The target is the septum formation inhibitor MinC from Clostridium, possibly a single domain of it: MRRTVRSGQIINYPGNIVIIGDVNAGSEIYADGNIIVLGALKGYAHAGFGGNSKAIVAAFYLQPEILQIANVMTRSPEGSDKPQYPEVARVKGGTIIVEPYLPNKFI

The starting binder is a nanobody, numbered sequentially along its chain: QVQLQESGGGLVQAGSSLRLACAATGSFSSIYRMGWYRQAPGKQRGMVAIIRDDGSTHYADSVKGRFTISRDNAKNTVYLQMNSLKPEDTATYYCHAIVPPPGAPPNQLDEYWGQGTQVTVSS

The two are predicted to dock like this:
């Protein structure tokens, strides 16, 4: 998808989704699989809809109001600065953890 | 555990107003966010309005200027004032709440949904 997702829009897809653009506050993305935002994610993102706890959420700027993977839901800490690098969120030990995506992490 | 009880739906003519209410009861110390979603037949569920614990609000573009969300913190109740109703506002309206569970990690949240209340706007 090559556009900004605007307030009041819901995207629901029975697979993985890649958004080329921003996901603004007040928008919502639902996917059975992974959610990848090549831009700023500021809205509500729910990956692994239906219980897939192995799903991830990633963005160039991961600033969600609410982030949900399978049945685990979290919010961004108040006062967080804009991320300096892409980040990946996943479930580990029953909670969502957020880690930087670094270029050599997969080599 | 949180229960959401909705009220105020009904059948009205276009141009009329309605006020929805949603009361939250149960075991919680605070509510992070409450709001209203709606779903019409054959359409995806959509956010209508939300209000956060700091009082900030957000509205879908289709309802801005017509709908107002407000909160009575003493009663843990949110209201949706719907003015200048249009036939396209016809939907089941669902109350939604996001609540930190007691004793959970600081950023952990749970969500709760109401059963829905029907709003029908005739032309």
């Amino acid at each position: 998808m090559r556009r900004t997702v605007r307030s009041g829009q819901i995207i629901n897809y029975p697979g993985n989704i890649v958004i080329i653009g921003d996901v603004n506050a007040g928008s919502e993305i639902y996917a059975d699989g992974n959610i990848i935002v090549l831009g700023a994610l500021k809205g509500y993102a729910h990956a692994g809809f239906g219980g897939n706890s192995k799903a991830i959420v990633a963005a160039f700027y991961l600033q969600p109001e609410i982030l949900q993977i399978a049945n685990v839901m979290t919010r961004s800490p108040e006062g967080s600065d804009k991320p300096q690098y892409p980040e990946v969120a996943r479930v580990k030990g029953g909670t969502i953890i957020v880690e930087p995506y670094l270029p050599n992490k997969f080599i | 555990q949180v229960q959401l009880q909705e009220s105020g739906g009904g059948l009205v003519q276009a141009g009329s107003s309605l006020r929805l209410a949603c009361a939250a009861t149960g075991s919680f110390s605070s509510i992070y966010r409450m709001g209203w979603y709606r779903q019409a037949p054959g359409k995806q569920r959509g956010m209508v309005a939300i209000i956060r614990d700091d009082g900030s609000t957000h509205y879908a573009d289709s309802v801005k200027g017509r709908f107002t969300i407000s909160r009575d913190n003493a009663k843990n109740t949110v209201y949706l004032q719907m003015n200048s109703l249009k036939p396209e506002d016809t939907a089941t309206y669902y109350c939604h709440a996001i609540v930190p569970p007691p004793g959970a990690p600081p950023n952990q949240l749970d969500e709760y949904w109401g059963q829905g209340t029907q709003v029908t706007v005739s032309s």

Every structure and every effect on binding described here is a computational prediction, not a measurement.

Q: Does I98F, in the binder's CDR3, leave predicted binding intact?

A: No, it impairs it. Neither the starting design nor this variant is placed reliably on the target, so no contact explains the cost of the bulkier, aromatic side chain. The starting design remains the reference, the best so far.

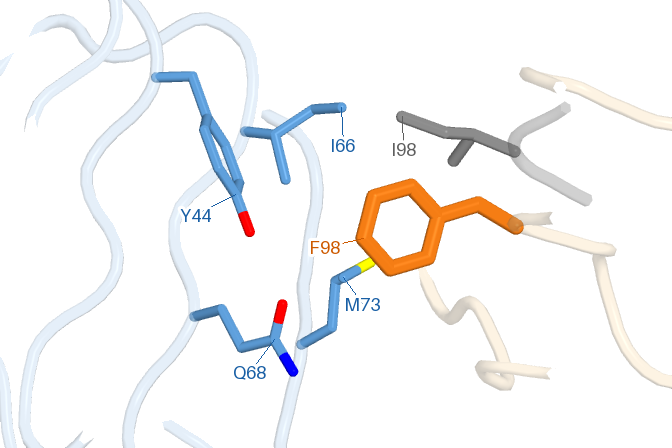
I98F is shown with target Y44, I66, Q68 and M73, with the old side chain gray, the new one orange and the target's residues blue. Each close-up shows one of several predicted models, with close polar atoms joined by dashes; the discussion ignores those that don't recur across predictions.

Q: Is predicted binding gained or reduced with Y32F in CDR1?

A: Neither; it is about the same. The variant does settle into a defined position, with F32 against target I66 and R75, whose hydrocarbon portions suit a phenyl ring. That brings no clear advantage, and the substitution is not carried forward.

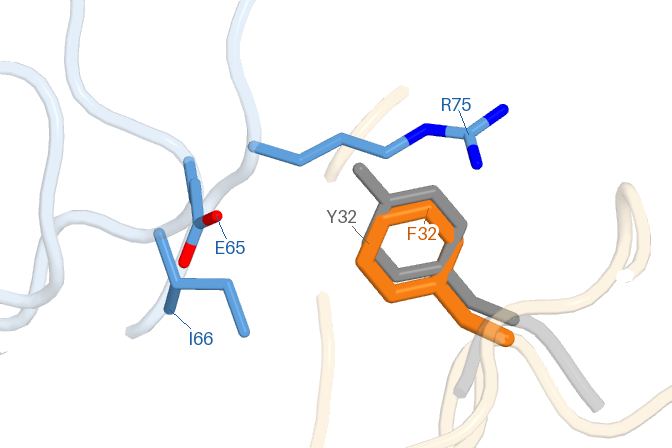
Y32F is shown with target E65, I66 and R75.

Q: Does R33K in CDR1 undermine the reference's predicted binding?

A: Yes, it does. Lysine keeps the positive charge but lacks arginine's broad hydrogen-bonding group. With neither design docked convincingly, the cause is unclear. R33 stays.

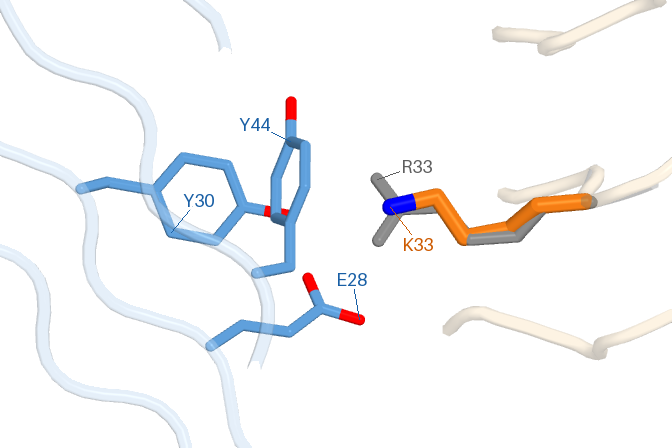
R33K is shown with target E28, Y30 and Y44, with the old binder laid onto the new pose.

Q: With N107R and E111Q in CDR3, is the variant expected to hold onto the target as well as before?

A: No, it holds on less well. The pair makes the loop more positive, but the binding position is still uncertain and neither substitution can be blamed individually. Both are dropped.

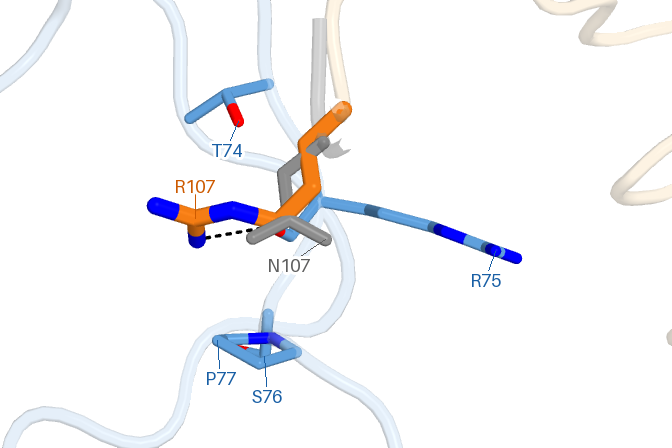
N107R is shown with target T74, R75, S76 and P77.

Q: Does N107Y in CDR3 leave predicted binding intact?

A: Yes, and it improves it greatly. Where the reference has no dependable placement, Y107 lies against target R75 and P77. Its backbone hydrogen-bonds to target T74 and to the backbone of R75, along a target strand. Those bonds do not require tyrosine, so the ring probably helps by covering the arginine and proline and steadying the loop. This variant becomes the reference.

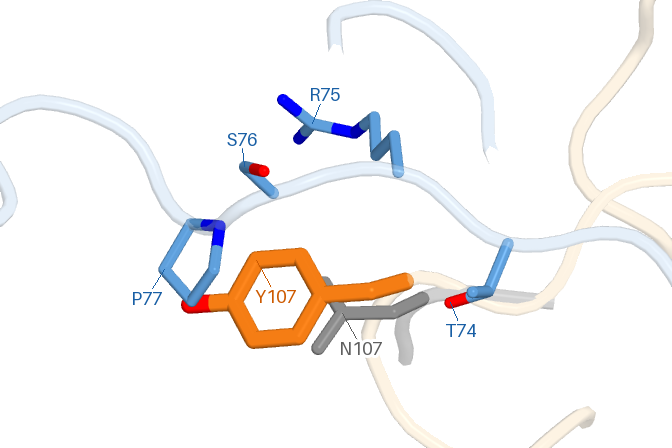
N107Y is shown with target T74, R75, S76 and P77.

Q: Is predicted binding gained or reduced with E111D in CDR3?

A: Reduced. E111 rests on target M73 and hydrogen-bonds to target Q68, whereas D111 keeps only the M73 contact. Aspartate has the same charge but is one carbon shorter, and the lost reach plausibly costs binding in this setting. E111 stays.

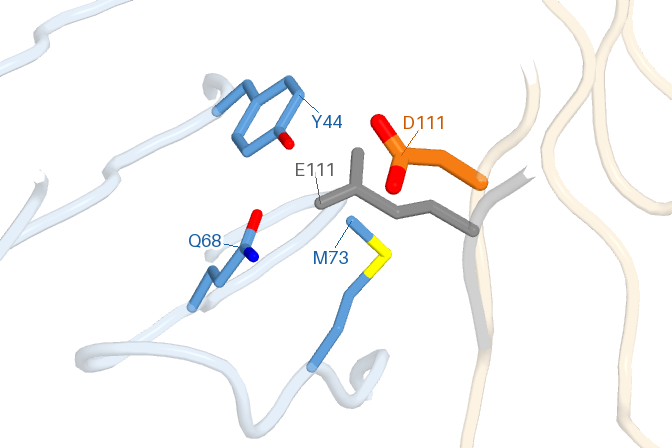
E111D is shown with target Y44, Q68 and M73.

Q: Do Y32W in CDR1 and Y107F and E111W in CDR3 undermine the reference's predicted binding?

A: Yes, severely. In the reference, Y32 hydrogen-bonds to the backbone of target E65 and leans on I66 and R75, Y107 lines target T74, R75 and P77, and E111 meets target Q68 and M73. The variant has no trustworthy placement at all. Two large tryptophans may crowd the interface, but their effects cannot be separated from losing the Y107 hydroxyl. None is kept.

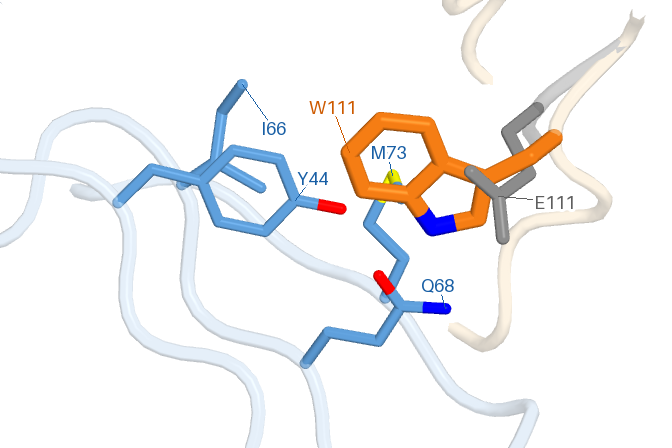
E111W is shown with target Y44, I66, Q68 and M73, with the variant laid onto the earlier design's pose.

Q: With R52N in CDR2 and Y107M and L109F in CDR3, is the variant expected to hold on as well as before?

A: No, far less well. The reference's R52 forms a salt bridge with target E65, and its L109 sits against target M73, T74 and R75, bonding backbone to backbone with M73. The variant removes that positive charge, takes away the Y107 ring and enlarges residue 109, and it no longer docks reliably. Any of these could contribute, and all are discarded.

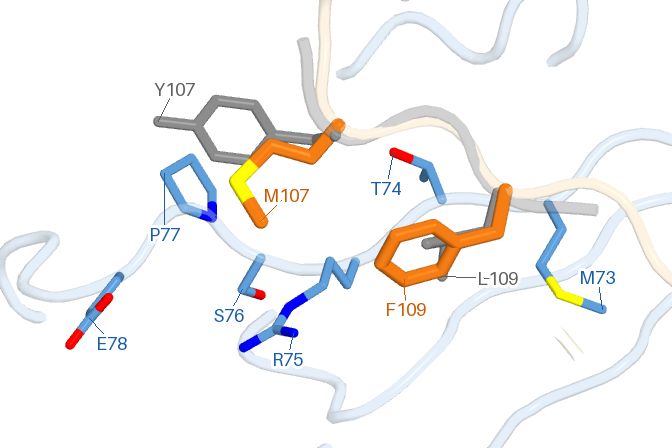
Y107M and L109F are shown with target M73, T74, R75, S76, P77 and E78.

Q: Do Y32F in CDR1 and H58D in CDR2 leave predicted binding intact?

A: Yes, and they improve it. F32 gives up tyrosine's hydrogen bond to the target E65 backbone but stays against I66 and R75. Like histidine, D58 hydrogen-bonds to target S7 and touches G26, both in loops. Elsewhere, binder D61 gains a backbone hydrogen bond with target G8, while binder R33 loses a salt bridge with target E65.

The hydroxyl at 32 seems dispensable, and a small acid is a reasonable partner for serine. Y32F was neutral only in the starting background, so the gain cannot be assigned to H58D alone. Both enter the reference.

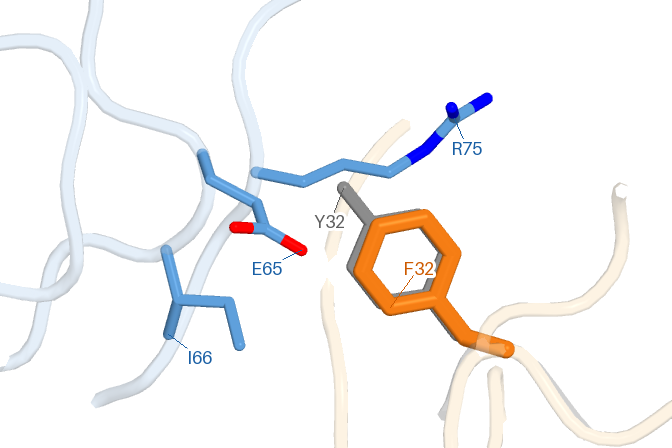
Y32F is shown with target E65, I66 and R75.

Q: Is predicted binding gained or reduced with Y59L in CDR2 and Q108R in CDR3?

A: Neither; it is essentially unchanged. Binder residue 59 only grazes target G8, whether tyrosine or leucine. Q108 brushes target M73 and T74, and the longer R108 adds faint contact with V72 and G94. Such marginal contacts probably explain the tolerance. The reference stands.

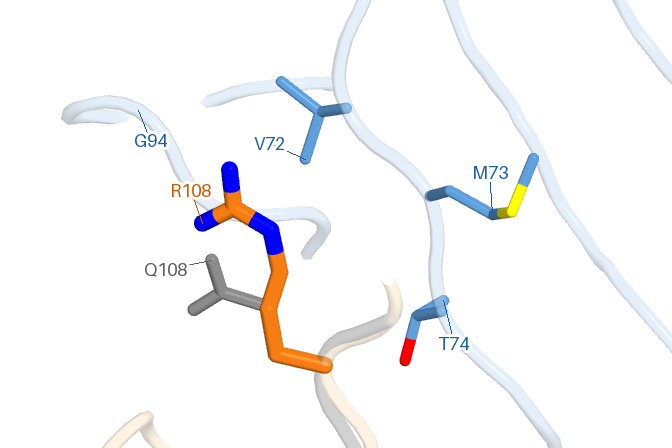
Q108R is shown with target V72, M73, T74 and G94.

Q: Do P100T, D110S and E111D, all in CDR3, undermine the reference's predicted binding?

A: No, they build on it. Binder residue 100 has no lasting target contact before or after, S110 newly skims target M73, and D111 keeps M73 while again losing the bond to Q68. The wider interface shifts: binder Y37 gains contact with target I10, binder M47 with target G8, and binder L109 with target I66. Binder Q44 leaves target N12, and binder D61 loses its bond to target G8.

Removing a proline and a charge may let the loop seat differently. Since E111D alone hurt an earlier reference, its companions or the new background may offset it. All three are carried forward.

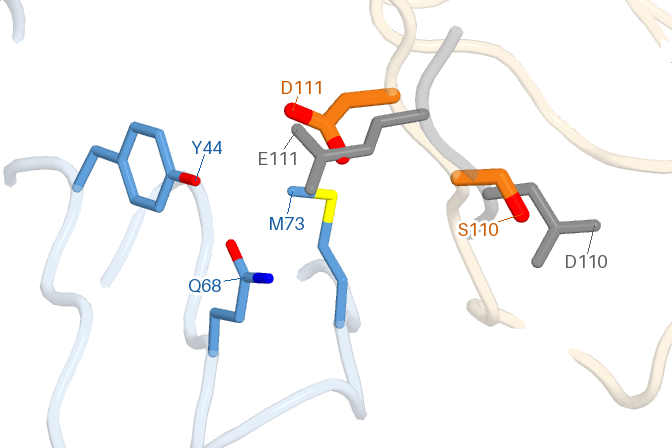
E111D and D110S are shown with target Y44, Q68 and M73.

Q: With I98V, Y107R and D111S in CDR3, is the variant expected to hold on as well as before?

A: No, it holds on less well, though the contacts hardly say why. I98 lightly touches target I66 and M73, while V98 rests on I66. R107 preserves tyrosine's backbone bonds and its contacts with target R75 and P77, and S111 still meets target M73. A positive charge beside target R75 may be unfavorable, but that substitution is not isolated. The reference is retained.

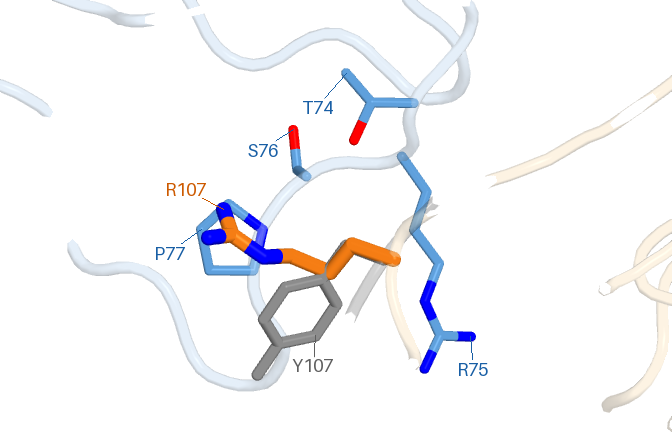
Y107R is shown with target T74, R75, S76 and P77.

Q: Does L109F in CDR3 leave predicted binding intact?

A: No, it impairs it severely. L109 nestles against target I66, M73, T74 and R75 and bonds to the M73 backbone. With F109, the binder has no credible placement. Both residues are hydrophobic, so shape is the likely problem: a rigid ring may not fit while the backbones stay paired. This change alone could also account for the earlier failure that included it. L109 stays.

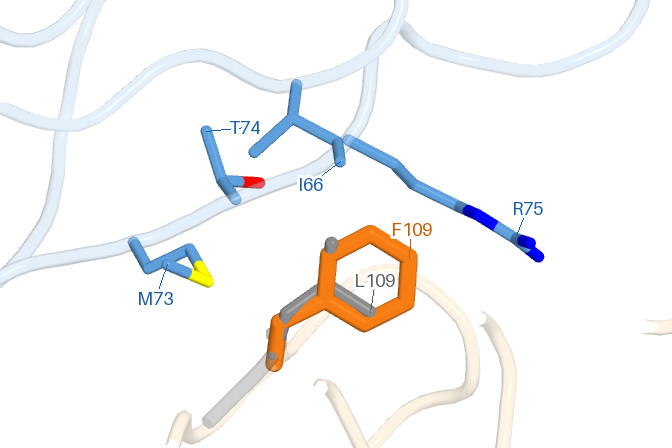
L109F is shown with target I66, M73, T74 and R75.

Q: Is predicted binding gained or reduced with D53W in CDR2 and D111N in CDR3?

A: Greatly reduced. D53 is just within reach of target R75, whereas W53 lies against target E78. N111 touches target M73 as aspartate does. Losing two negative charges or adding tryptophan's bulk could be responsible, but these modest contact changes do not explain so large a drop. Neither is kept.

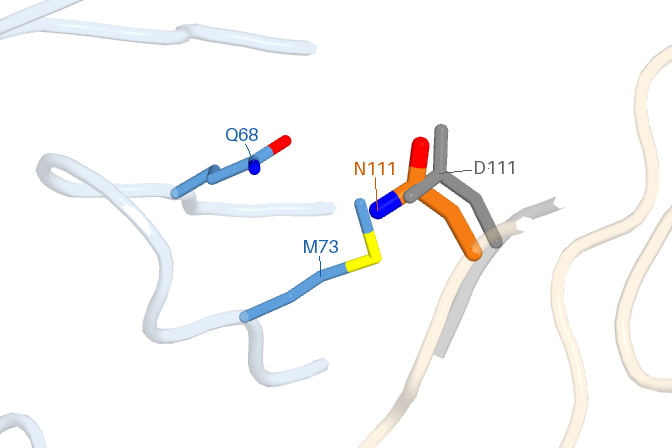
D111N is shown with target Q68 and M73.

Q: Does I98Y in CDR3 undermine the reference's predicted binding?

A: Yes, severely. Y98 presses on target I66 and M73, which isoleucine only grazes, but other contacts suffer. Binder R33 loses its salt bridge with target E28 and its contact with I66, and binder M47 leaves target I10. Binder D53 gains a salt bridge with target R75, yet binder D54 comes close to the like-charged target E78. The ring probably wedges the binder out of position, consistent with the earlier setback from phenylalanine here. I98 stays.

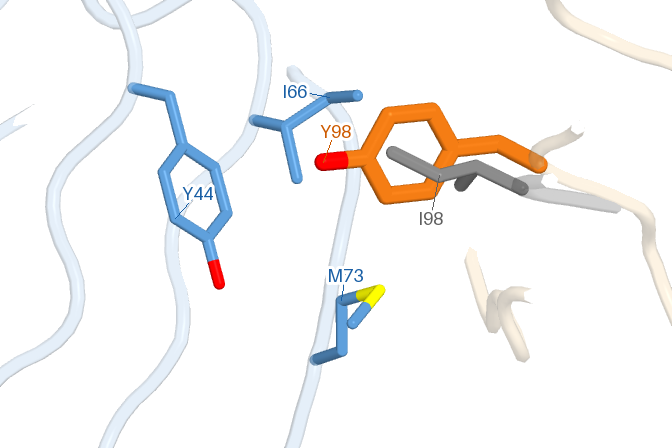
I98Y is shown with target Y44, I66 and M73.

Q: With F32D in CDR1 and L109D and D111V in CDR3, is the variant expected to hold on as well as before?

A: No, far less well. In the reference, F32 and L109 both cover target I66 and R75, and L109 and D111 both touch target M73. The variant lacks any dependable placement. Putting two carboxylates on a largely hydrophobic patch is probably costly, though the three effects cannot be separated. None is kept.

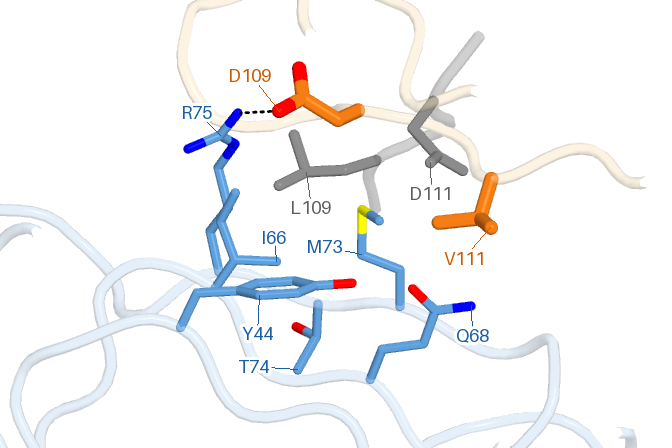
L109D and D111V are shown with target Y44, I66, Q68, M73, T74 and R75.

The best design overall carries Y32F, H58D, P100T, N107Y, D110S and E111D. It has a well-defined modelled interface and is predicted to bind far better than the start: QVQLQESGGGLVQAGSSLRLACAATGSFSSIFRMGWYRQAPGKQRGMVAIIRDDGSTDYADSVKGRFTISRDNAKNTVYLQMNSLKPEDTATYYCHAIVTPPGAPPYQLSDYWGQGTQVTVSS

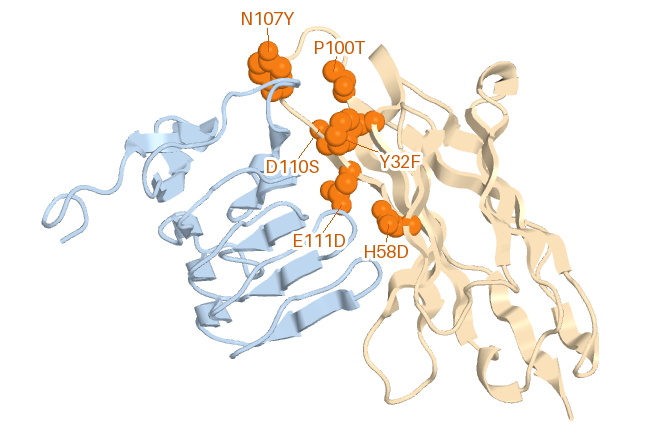
The whole final complex is shown with the target pale blue, the binder pale orange and the side chains that differ from the start as orange spheres.

The predictions favor a binder whose CDR3 pairs its backbone with the target strand from M73 to R75. Tyrosine is favored at binder position 107, over target R75 and P77, and leucine at 109, against target I66 and M73. Binder F32 helps cover target I66 and R75 and needs no hydroxyl. Binder 111 also meets target M73, with aspartate succeeding only alongside other substitutions.

Around this core, the modelled interface matches charges: binder R33 with target E28, binder R52 with target E65, and binder D61 with target R6. Binder D58 hydrogen-bonds to target S7, while framework Y37 and M47 lie against target I10 and E28. Most of these roles are read from the structure and not tested singly.

Binder positions 59 and 108 appear tolerant. The predictions argue against aromatic rings at 98 and 109 and against lysine at 33. Less certainly, because they come only in combinations, they disfavor tryptophan at 32, 53 or 111, arginine at 107, and acids at 32 and 109.